# Substitutions in a nanobody modelled against a Nostocales monooxygenase

The site considered on this monooxygenase from Nostocales posed a mixed chemical problem. Its helices and loops placed aromatic and aliphatic side chains beside charged residues and polar backbone groups, and covering such a surface means displacing water without leaving polar atoms unpaired. The binder was a 125-residue nanobody (VHH). All structures were computer models, and the effects on binding were predicted from them rather than measured.

Target sequence: MGLKLLQINFPFNGPWGNEMAQAYSELAHKLSETPGLLCKIWIENPNYGETGGIYLFEDTSSLDTFLTEHITRLKSFGIENISAKQFDVNEQLTQITGEKLNWGTFSS

Starting nanobody: QVQLQESGGGLVQAGGSLRLSCAASGRTSSNIILGWFRQAPGKEREFVATILITSSYTYYTDSVKGRFTISRDNAKNTVYLQMNSLKPDDTAVYYCAANRQFTWDLDDPDKYQYWGQGTQVTVSS

The two are predicted to dock like this:
């Protein structure tokens, strides 16, 4: 089974930057314990008022479990207009362009 | 680094109303979650209501839904709890609390970093 990517973004009013990092550091530590999650790239755009994440999962089962729980929590907190998309990772091409990030460490 | 001061408590007859205020001072710009808890004599501190500052999302314990409203005045760094249709069972010391860390567990007192001294609310029958 190949690597899976989950792209989530939604409207957000802040905090941003260092303030976001301070406010969400405990959530980030908890997320690192998510079964099958290899990496989350935290994304933000204060100009568009939008945040989210790019999540790399080791398999579809782990991604689906996380997505179901995460979307439910976001909706329960009143977040609307959530975009959630899943992708297969083209690992051959990503390996070539991932040299500076040591992409090969994600192959297991 | 954050100081919270409650006011507005007192004695009120059942069916009456009170409005609690919580003034925050110090390094308040990083507060993410503000809430109210209460503690009756001989009982554990229990969750009442919370407001998530970034989205104005509010969450209430079931026993106060429809009767209590939490709100915030950003300009004054003040959180309010409007309490209507008060019952004797609402008698307690009410505490304002703040958290600078996001959590899904909005009703867990252990997640709140800063606490006020409390204000007594007594509802007579």
């Amino acid at each position: 089974m190949g690597l899976k990517l989950l792209q989530i973004n939604f409207p957000f009013n802040g905090p941003w930057g260092n303030e976001m990092a301070q406010a969400y550091s405990e959530l980030a530590h908890k997320l690192s314990e998510t079964p099958g999650l290899l990496c989350k790239i935290w994304i933000e755009n204060p100009n568009y008022g939008e945040t989210g994440g790019i999540y790399l999962f080791e398999d579809t089962s782990s991604l689906d479990t996380f997505l179901t729980e995460h979307i439910t929590r976001l909706k329960s907190f009143g977040i609307e207009n959530i975009s959630a998309k899943q992708f297969d990772v083209n690992e051959q091409l990503t390996q070539i362009t991932g040299e500076k990030l040591n992409w090969g460490t994600f192959s297991s | 680094q954050v100081q919270l001061q409650e006011s507005g408590g007192g004695l009120v007859q059942a069916g009456g109303s009170l409005r609690l205020s919580c003034a925050a001072s110090g390094r308040t710009s990083s507060n993410i979650i503000l809430g109210w808890f209460r503690q009756a004599p001989g009982k554990e501190r229990e969750f009442v209501a919370t407001i998530l500052i970034t989205s104005s999302y509010t969450y209430y314990t079931d026993s106060v839904k429809g009767r209590f409203t939490i709100s915030r005045d950003n300009a004054k760094n003040t959180v309010y709890l409007q309490m209507n249709s008060l019952k004797p069972d609402d008698t307690a010391v009410y505490y304002c609390a703040a958290n600078r860390q996001f959590t899904w567990d909005l009703d867990d007192p252990d997640k709140y970093q800063y606490w006020g001294q409390g204000t007594q609310v007594t509802v007579s029958s």

Residues were numbered sequentially along each chain, not by an antibody scheme. Each variant was built on the best design so far, called the template.

## p.Arg100Lys and p.Phe102Leu

Introducing p.Arg100Lys and p.Phe102Leu into CDR3 was predicted to lower binding. The first kept a positive charge, and the second exchanged an aromatic ring for a branched aliphatic group. Neither the starting design nor the variant could be placed reliably on the target, so contacts offered no explanation. The starting design remained the template.

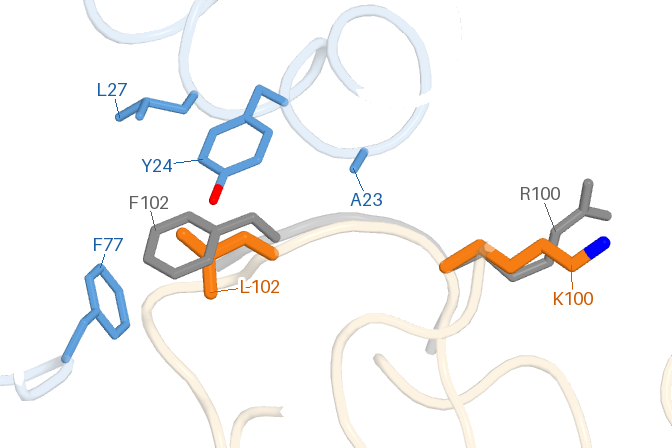
Binder p.Phe102Leu and p.Arg100Lys, with old side chains in gray, new ones in orange, and target Ala23, Tyr24, Leu27 and Phe77 in blue. In every panel, a dashed line is a polar contact in that particular model; the text counts only contacts that most of the models share.

## p.Ser55Asn

With p.Ser55Asn in CDR2, predicted binding went up. The nanobody now adopted a credible pose, in which its Asn55 hydrogen-bonded to the backbone of target Phe77. An asparagine amide extends farther than a serine hydroxyl and may have brought that backbone within reach. This variant became the template.

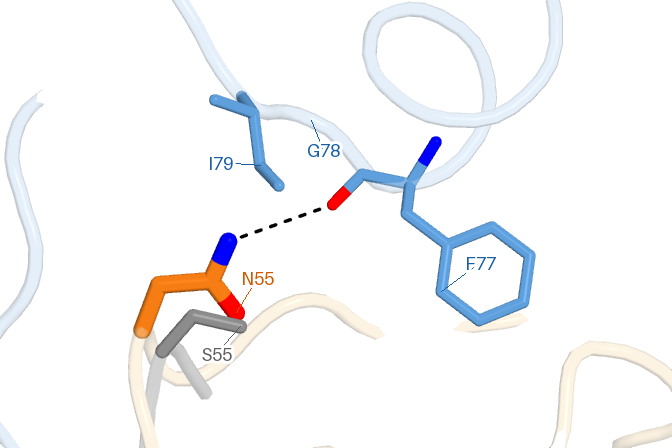
Binder p.Ser55Asn beside target Phe77, Gly78 and Ile79.

## p.Arg100Ser and p.Thr103Trp

The variant carrying p.Arg100Ser and p.Thr103Trp, modelled with the target, appeared to be a far weaker binder and was discarded. In the template's CDR3, Arg100 had grazed target Gln22 and Ala23, and Thr103 had only just reached target Phe77. The variant had no dependable pose. A bulky indole may not have fitted at position 103, but its effect could not be separated from the loss of arginine.

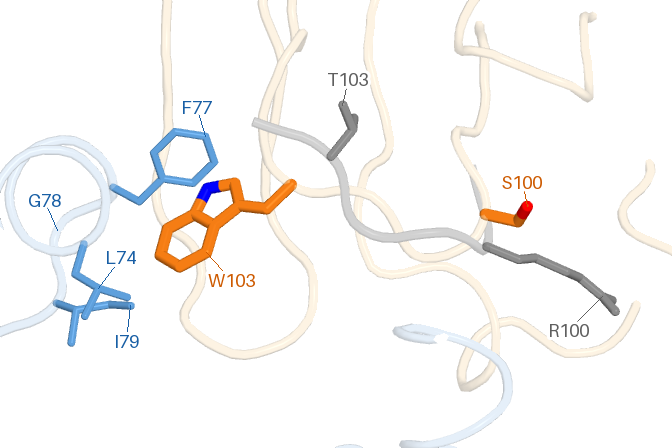
Binder p.Thr103Trp and p.Arg100Ser, laid onto the earlier design's pose, with target Leu74, Phe77, Gly78 and Ile79.

## p.Ile32Leu

For p.Ile32Leu against this target, the prediction was essentially no effect. In CDR1, Ile32 had rested against target Pro15 and Ala23, and leucine kept these contacts while also reaching target Tyr24. The isomers offer similar nonpolar surface, which probably explained why the added contact brought no clear gain. The template kept Ile32.

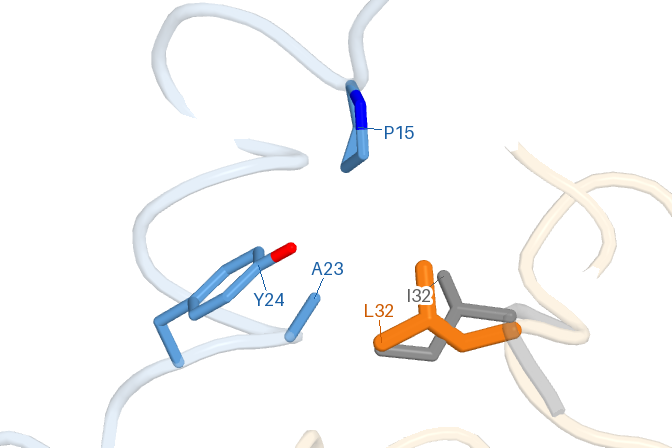
Binder p.Ile32Leu with target Pro15, Ala23 and Tyr24.

## p.Gln101Tyr

It seemed that p.Gln101Tyr, placed in the template, was highly unfavorable to predicted binding. Gln101 of CDR3 had hydrogen-bonded to target Ser25 and to the backbone of target Gln22 and Glu26, while also lying against Glu26. With tyrosine, no convincing complex emerged. Glutamine's flexible amide both donates and accepts hydrogen bonds, and a large, rigid phenol probably could not reproduce that arrangement along the helix. Gln101 was retained.

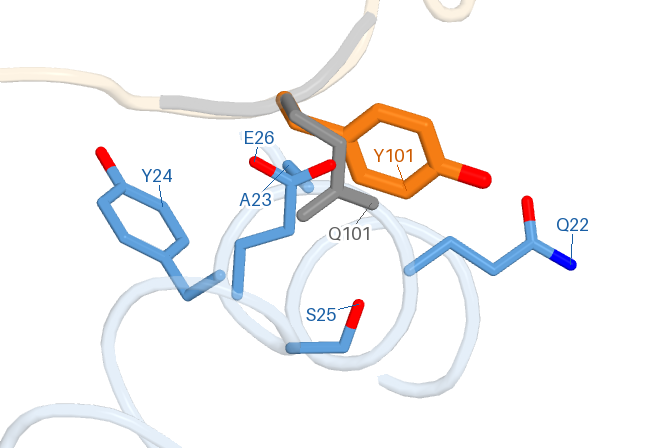
Binder p.Gln101Tyr with the target stretch from Gln22 to Glu26.

## p.Phe102Tyr and p.Leu106Val

When p.Phe102Tyr and p.Leu106Val were introduced into the template's CDR3, modelled binding was greatly weakened. Binder Phe102 had nestled against target Tyr24, Leu27 and Phe77, with a backbone-to-backbone hydrogen bond to target Ala23. Binder Leu106 had also leaned on Phe77. The variant's placement was uncertain. Burying a hydroxyl among hydrophobic side chains may have been costly, although the shorter valine could also have contributed. Neither substitution was kept.

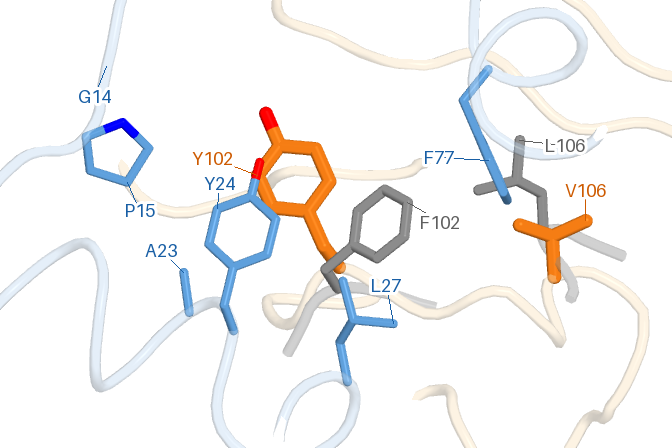
Binder p.Phe102Tyr and p.Leu106Val with target residues including Ala23, Tyr24, Leu27 and Phe77.

## p.Thr54Leu and p.Leu106Thr

Introducing p.Thr54Leu and p.Leu106Thr was predicted to raise binding. In CDR2, Thr54 had only skimmed target Tyr24 and the stretch from Phe12 to Pro15, whereas Leu54 settled against target Phe12 and Asn13. In CDR3, Thr106 preserved the contact with target Phe77.

Neighboring contacts also shifted. Binder Tyr59 took over from binder Tyr57 in touching target Ser76 and hydrogen-bonding to its backbone, and gained a bond to the backbone of target Phe77. The larger nonpolar side chain at position 54 plausibly suited the target loop, but neither substitution was tested alone. Both entered the template.

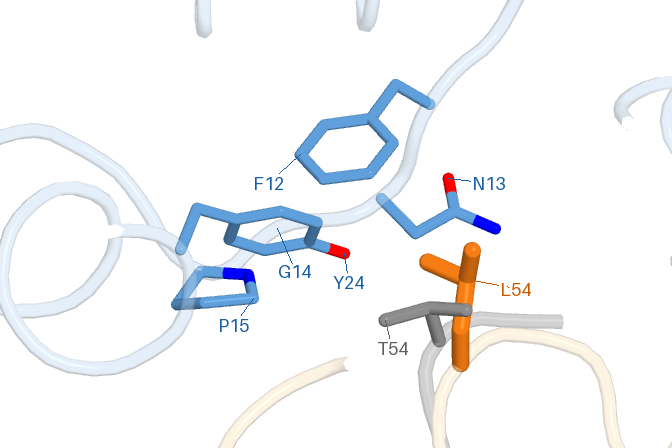
Binder p.Thr54Leu with target Phe12, Asn13, Gly14, Pro15 and Tyr24.

## p.Tyr57His and p.Tyr59Trp

With p.Tyr57His and p.Tyr59Trp in CDR2, predicted binding went up sharply. Binder His57 kept the tyrosine's packing against target Phe77 and Gly78 and added a hydrogen bond to the backbone of target Ser76. Binder Trp59 stayed against target Phe77, but gave up its predecessor's packing with Ser76 and its hydrogen bonds to the Ser76 and Phe77 backbone.

The pair may have divided the work, with the compact imidazole serving the backbone and the broad indole covering hydrophobic surface. Their separate contributions were unresolved, and both were carried forward.

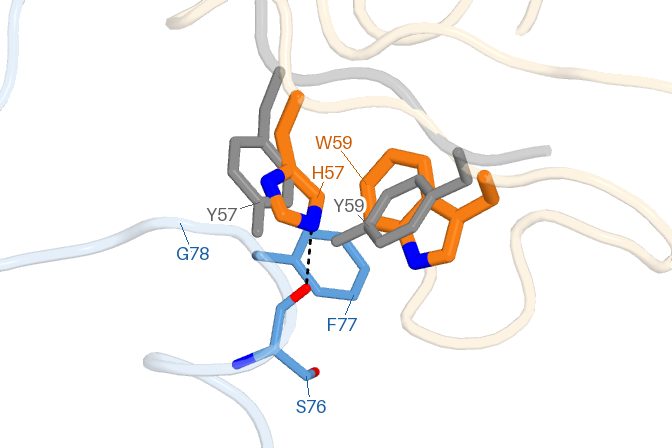
Binder p.Tyr57His and p.Tyr59Trp with target Ser76, Phe77 and Gly78.

## p.Arg100Glu

The p.Arg100Glu variant, modelled in complex with the target, appeared to be a weaker binder. Glutamate, like arginine, only brushed target Ala23, but the adjacent binder Gln101 lost its hydrogen bond to the backbone of target Ser25. Reversing the charge near a helix bearing target Glu26 may have been unfavorable or may have nudged CDR3. The template kept Arg100.

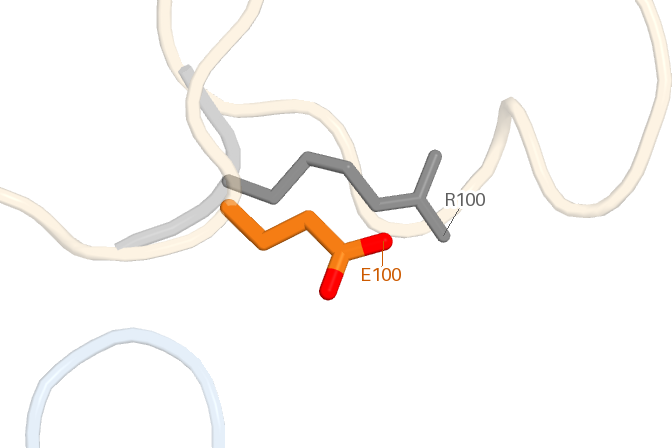
Binder p.Arg100Glu, with no target residue near enough to be drawn.

## p.Phe102Ile

For p.Phe102Ile, the prediction was strongly unfavorable. The binder's phenyl ring had lain against target Tyr24, Leu27 and Phe77, and with isoleucine no reliable pose was found. Hydrophobicity alone thus seemed insufficient, perhaps because a shorter, branched side chain could not span these residues as a flat ring did. The substitution was dropped.

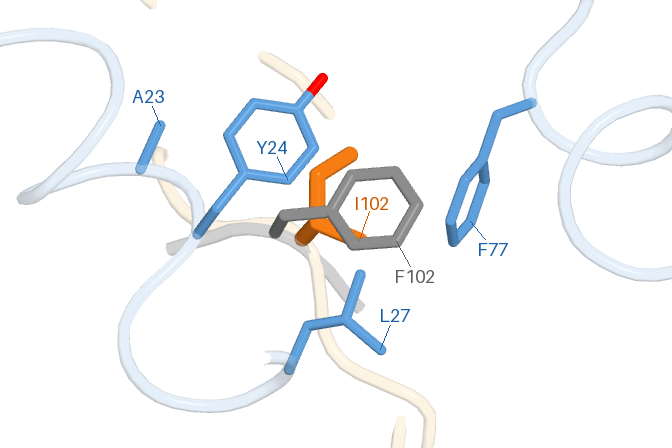
Binder p.Phe102Ile with target Ala23, Tyr24, Leu27 and Phe77.

## p.Ile32Gln and p.Trp59Arg

Placed together in the template, p.Ile32Gln and p.Trp59Arg seemed unfavorable to predicted binding. Binder Gln32 still met target Ala23, but Arg59 made only glancing contact with target Phe77, where tryptophan had packed. Binder Gln101 again lost its bond to the backbone of target Ser25. Poorer coverage of Phe77 was a plausible cause, although the added polarity at position 32 could not be excluded. The template was unchanged.

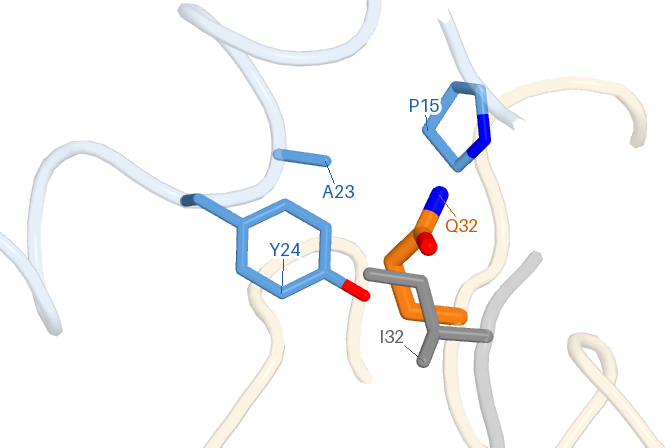
Binder p.Ile32Gln with target Pro15, Ala23 and Tyr24.

## p.Trp104Gln

When p.Trp104Gln was introduced into CDR3, computed binding was severely weakened. Binder Trp104 had bridged helical parts of the target, contacting Leu27, His70, Arg73, Leu74 and Phe77. The glutamine variant could not be positioned with confidence. A smaller, polar amide presumably could not replace the wide indole face on this largely hydrophobic patch. Trp104 was retained.

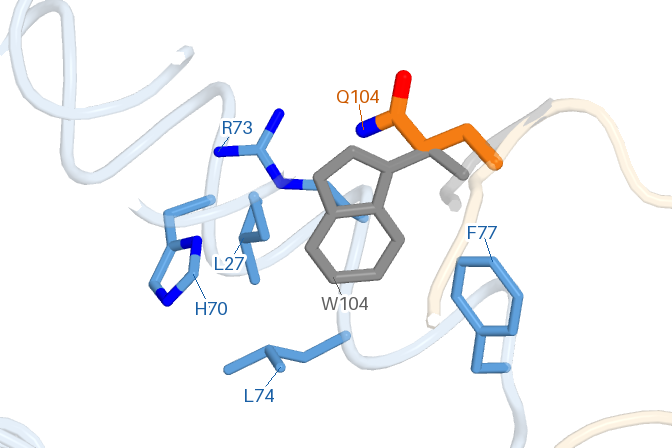
Binder p.Trp104Gln with target Leu27, His70, Arg73, Leu74 and Phe77.

## p.Leu54Phe and p.Trp104Lys

Introducing p.Leu54Phe and p.Trp104Lys was predicted to lower binding greatly. In the template, Leu54 had met target Phe12 and Asn13 while Trp104 covered the helical patch, but the variant lacked a trustworthy pose. Lysine removed the indole and would have brought positive charge near target Arg73. That may have been enough to explain the loss, so tolerance for phenylalanine at position 54 remained unknown. Neither substitution was adopted.

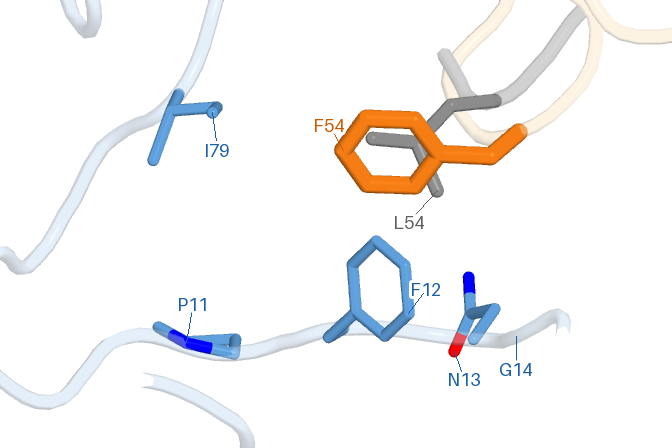
Binder p.Leu54Phe with target Pro11, Phe12, Asn13, Gly14 and Ile79.

## p.Phe102Leu

With p.Phe102Leu alone, predicted binding fell steeply. No well-defined complex remained once the ring facing target Tyr24, Leu27 and Phe77 was removed. Leucine lacks isoleucine's branch next to the backbone, so their shared outcome pointed to the loss of ring size and shape more than to branching. The template kept Phe102.

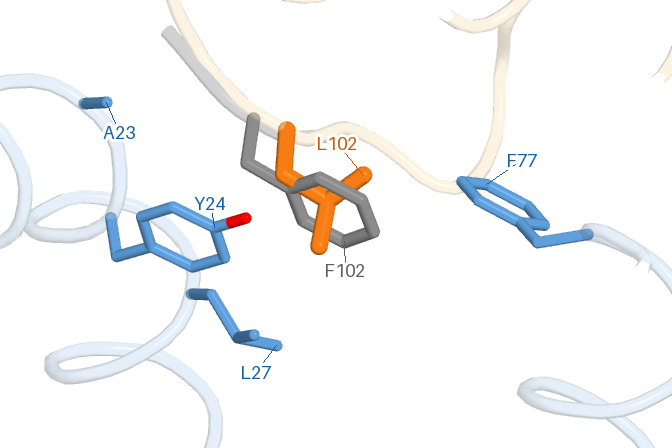
Binder p.Phe102Leu with target Ala23, Tyr24, Leu27 and Phe77.

## p.His57Glu and p.Trp104Tyr

The variant with p.His57Glu and p.Trp104Tyr appeared, as modelled, to be a far weaker binder and was set aside. Its pose was too uncertain to assign contacts. Tyrosine, though aromatic, may have been too small for the patch that binder Trp104 had covered. Charged glutamate would be a poor substitute for binder His57 in packing against target Phe77 or donating a hydrogen bond to the backbone of target Ser76. Either change could have been responsible.

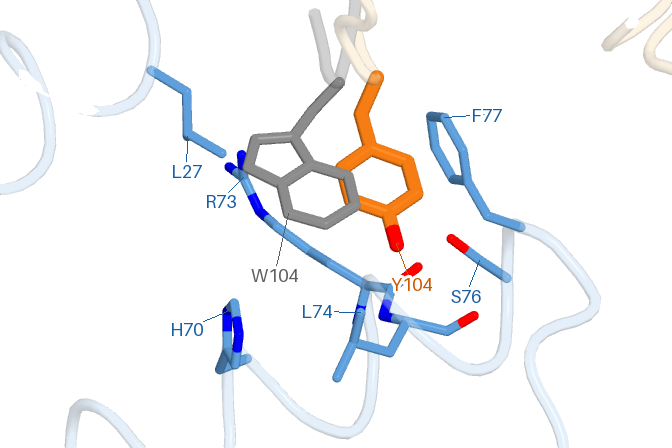
Binder p.Trp104Tyr, laid onto the earlier design's pose, with target Leu27, His70, Arg73, Leu74, Ser76 and Phe77.

## p.Leu54Ile

For p.Leu54Ile, the prediction was no appreciable effect. Isoleucine lay against target Phe12 and Asn13 as leucine had, suggesting that this loop contact was insensitive to where the aliphatic side chain branched. Leu54 stayed in the template.

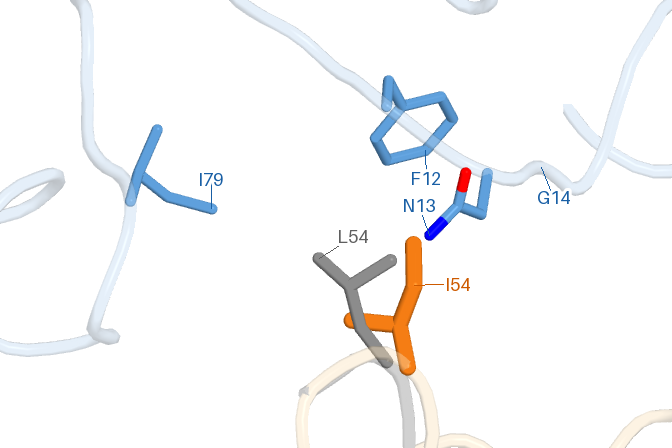
Binder p.Leu54Ile with target Phe12, Asn13, Gly14 and Ile79.

## p.Ile32Val and p.Gln101Thr

It seemed that p.Ile32Val and p.Gln101Thr together were highly unfavorable to predicted binding. Binder Val32 maintained the contact with target Ala23. Binder Gln101 had hydrogen-bonded to the backbone of target Gln22, Ser25 and Glu26 and to the Ser25 side chain, while packing against Ala23 and Glu26. Thr101 offered only hydrogen bonding to target Glu26. Threonine's shorter reach was the likelier cause, although it was not isolated. Both substitutions were rejected.

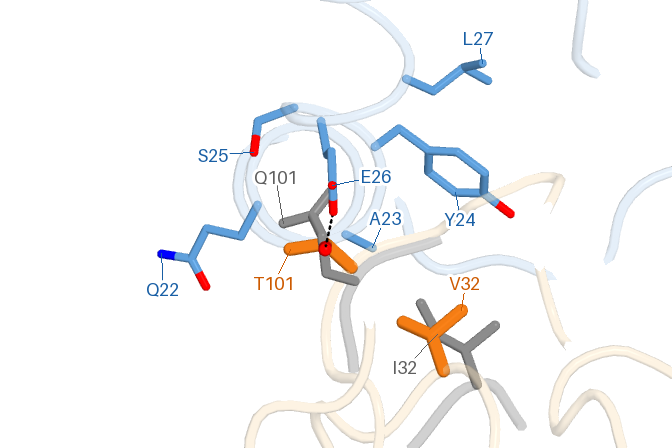
Binder p.Gln101Thr and p.Ile32Val with the target stretch from Gln22 to Leu27.

## The resulting design and the site's preferences

The best design combined p.Thr54Leu, p.Ser55Asn, p.Tyr57His, p.Tyr59Trp and p.Leu106Thr. It was predicted to bind far better than the starting nanobody, and its interface was modelled with moderate confidence.

Final nanobody: QVQLQESGGGLVQAGGSLRLSCAASGRTSSNIILGWFRQAPGKEREFVATILILNSHTWYTDSVKGRFTISRDNAKNTVYLQMNSLKPDDTAVYYCAANRQFTWDTDDPDKYQYWGQGTQVTVSS

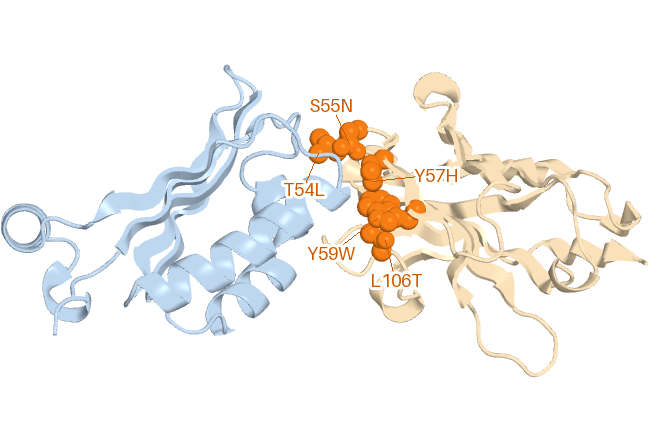
The whole final complex, with the target in pale blue, the binder in pale orange and side chains that differ from the start as orange spheres.

The predictions favored a binder that surrounded target Phe77, here with Leu52, His57, Trp59, Phe102, Trp104 and Thr106, and paired with nearby backbone groups. In CDR2, they favored asparagine at 55 for hydrogen bonds to the backbone of target Phe77 and Gly78, and histidine at 57 together with tryptophan at 59. Leucine and isoleucine served about equally at binder positions 32 and 54. In CDR3, they favored a long amide at 101 along the target helix, an unsubstituted phenyl ring at 102 and an indole at 104.

The clearest changes to avoid in the binder were aliphatic replacements for Phe102, glutamine for Trp104, tyrosine for Gln101 and, less severely, a negative charge at 100. Threonine at 101, tyrosine at 102, lysine or tyrosine at 104, tryptophan at 103, glutamate at 57 and arginine at 59 were also disfavored by the predictions, though only in combination with another substitution.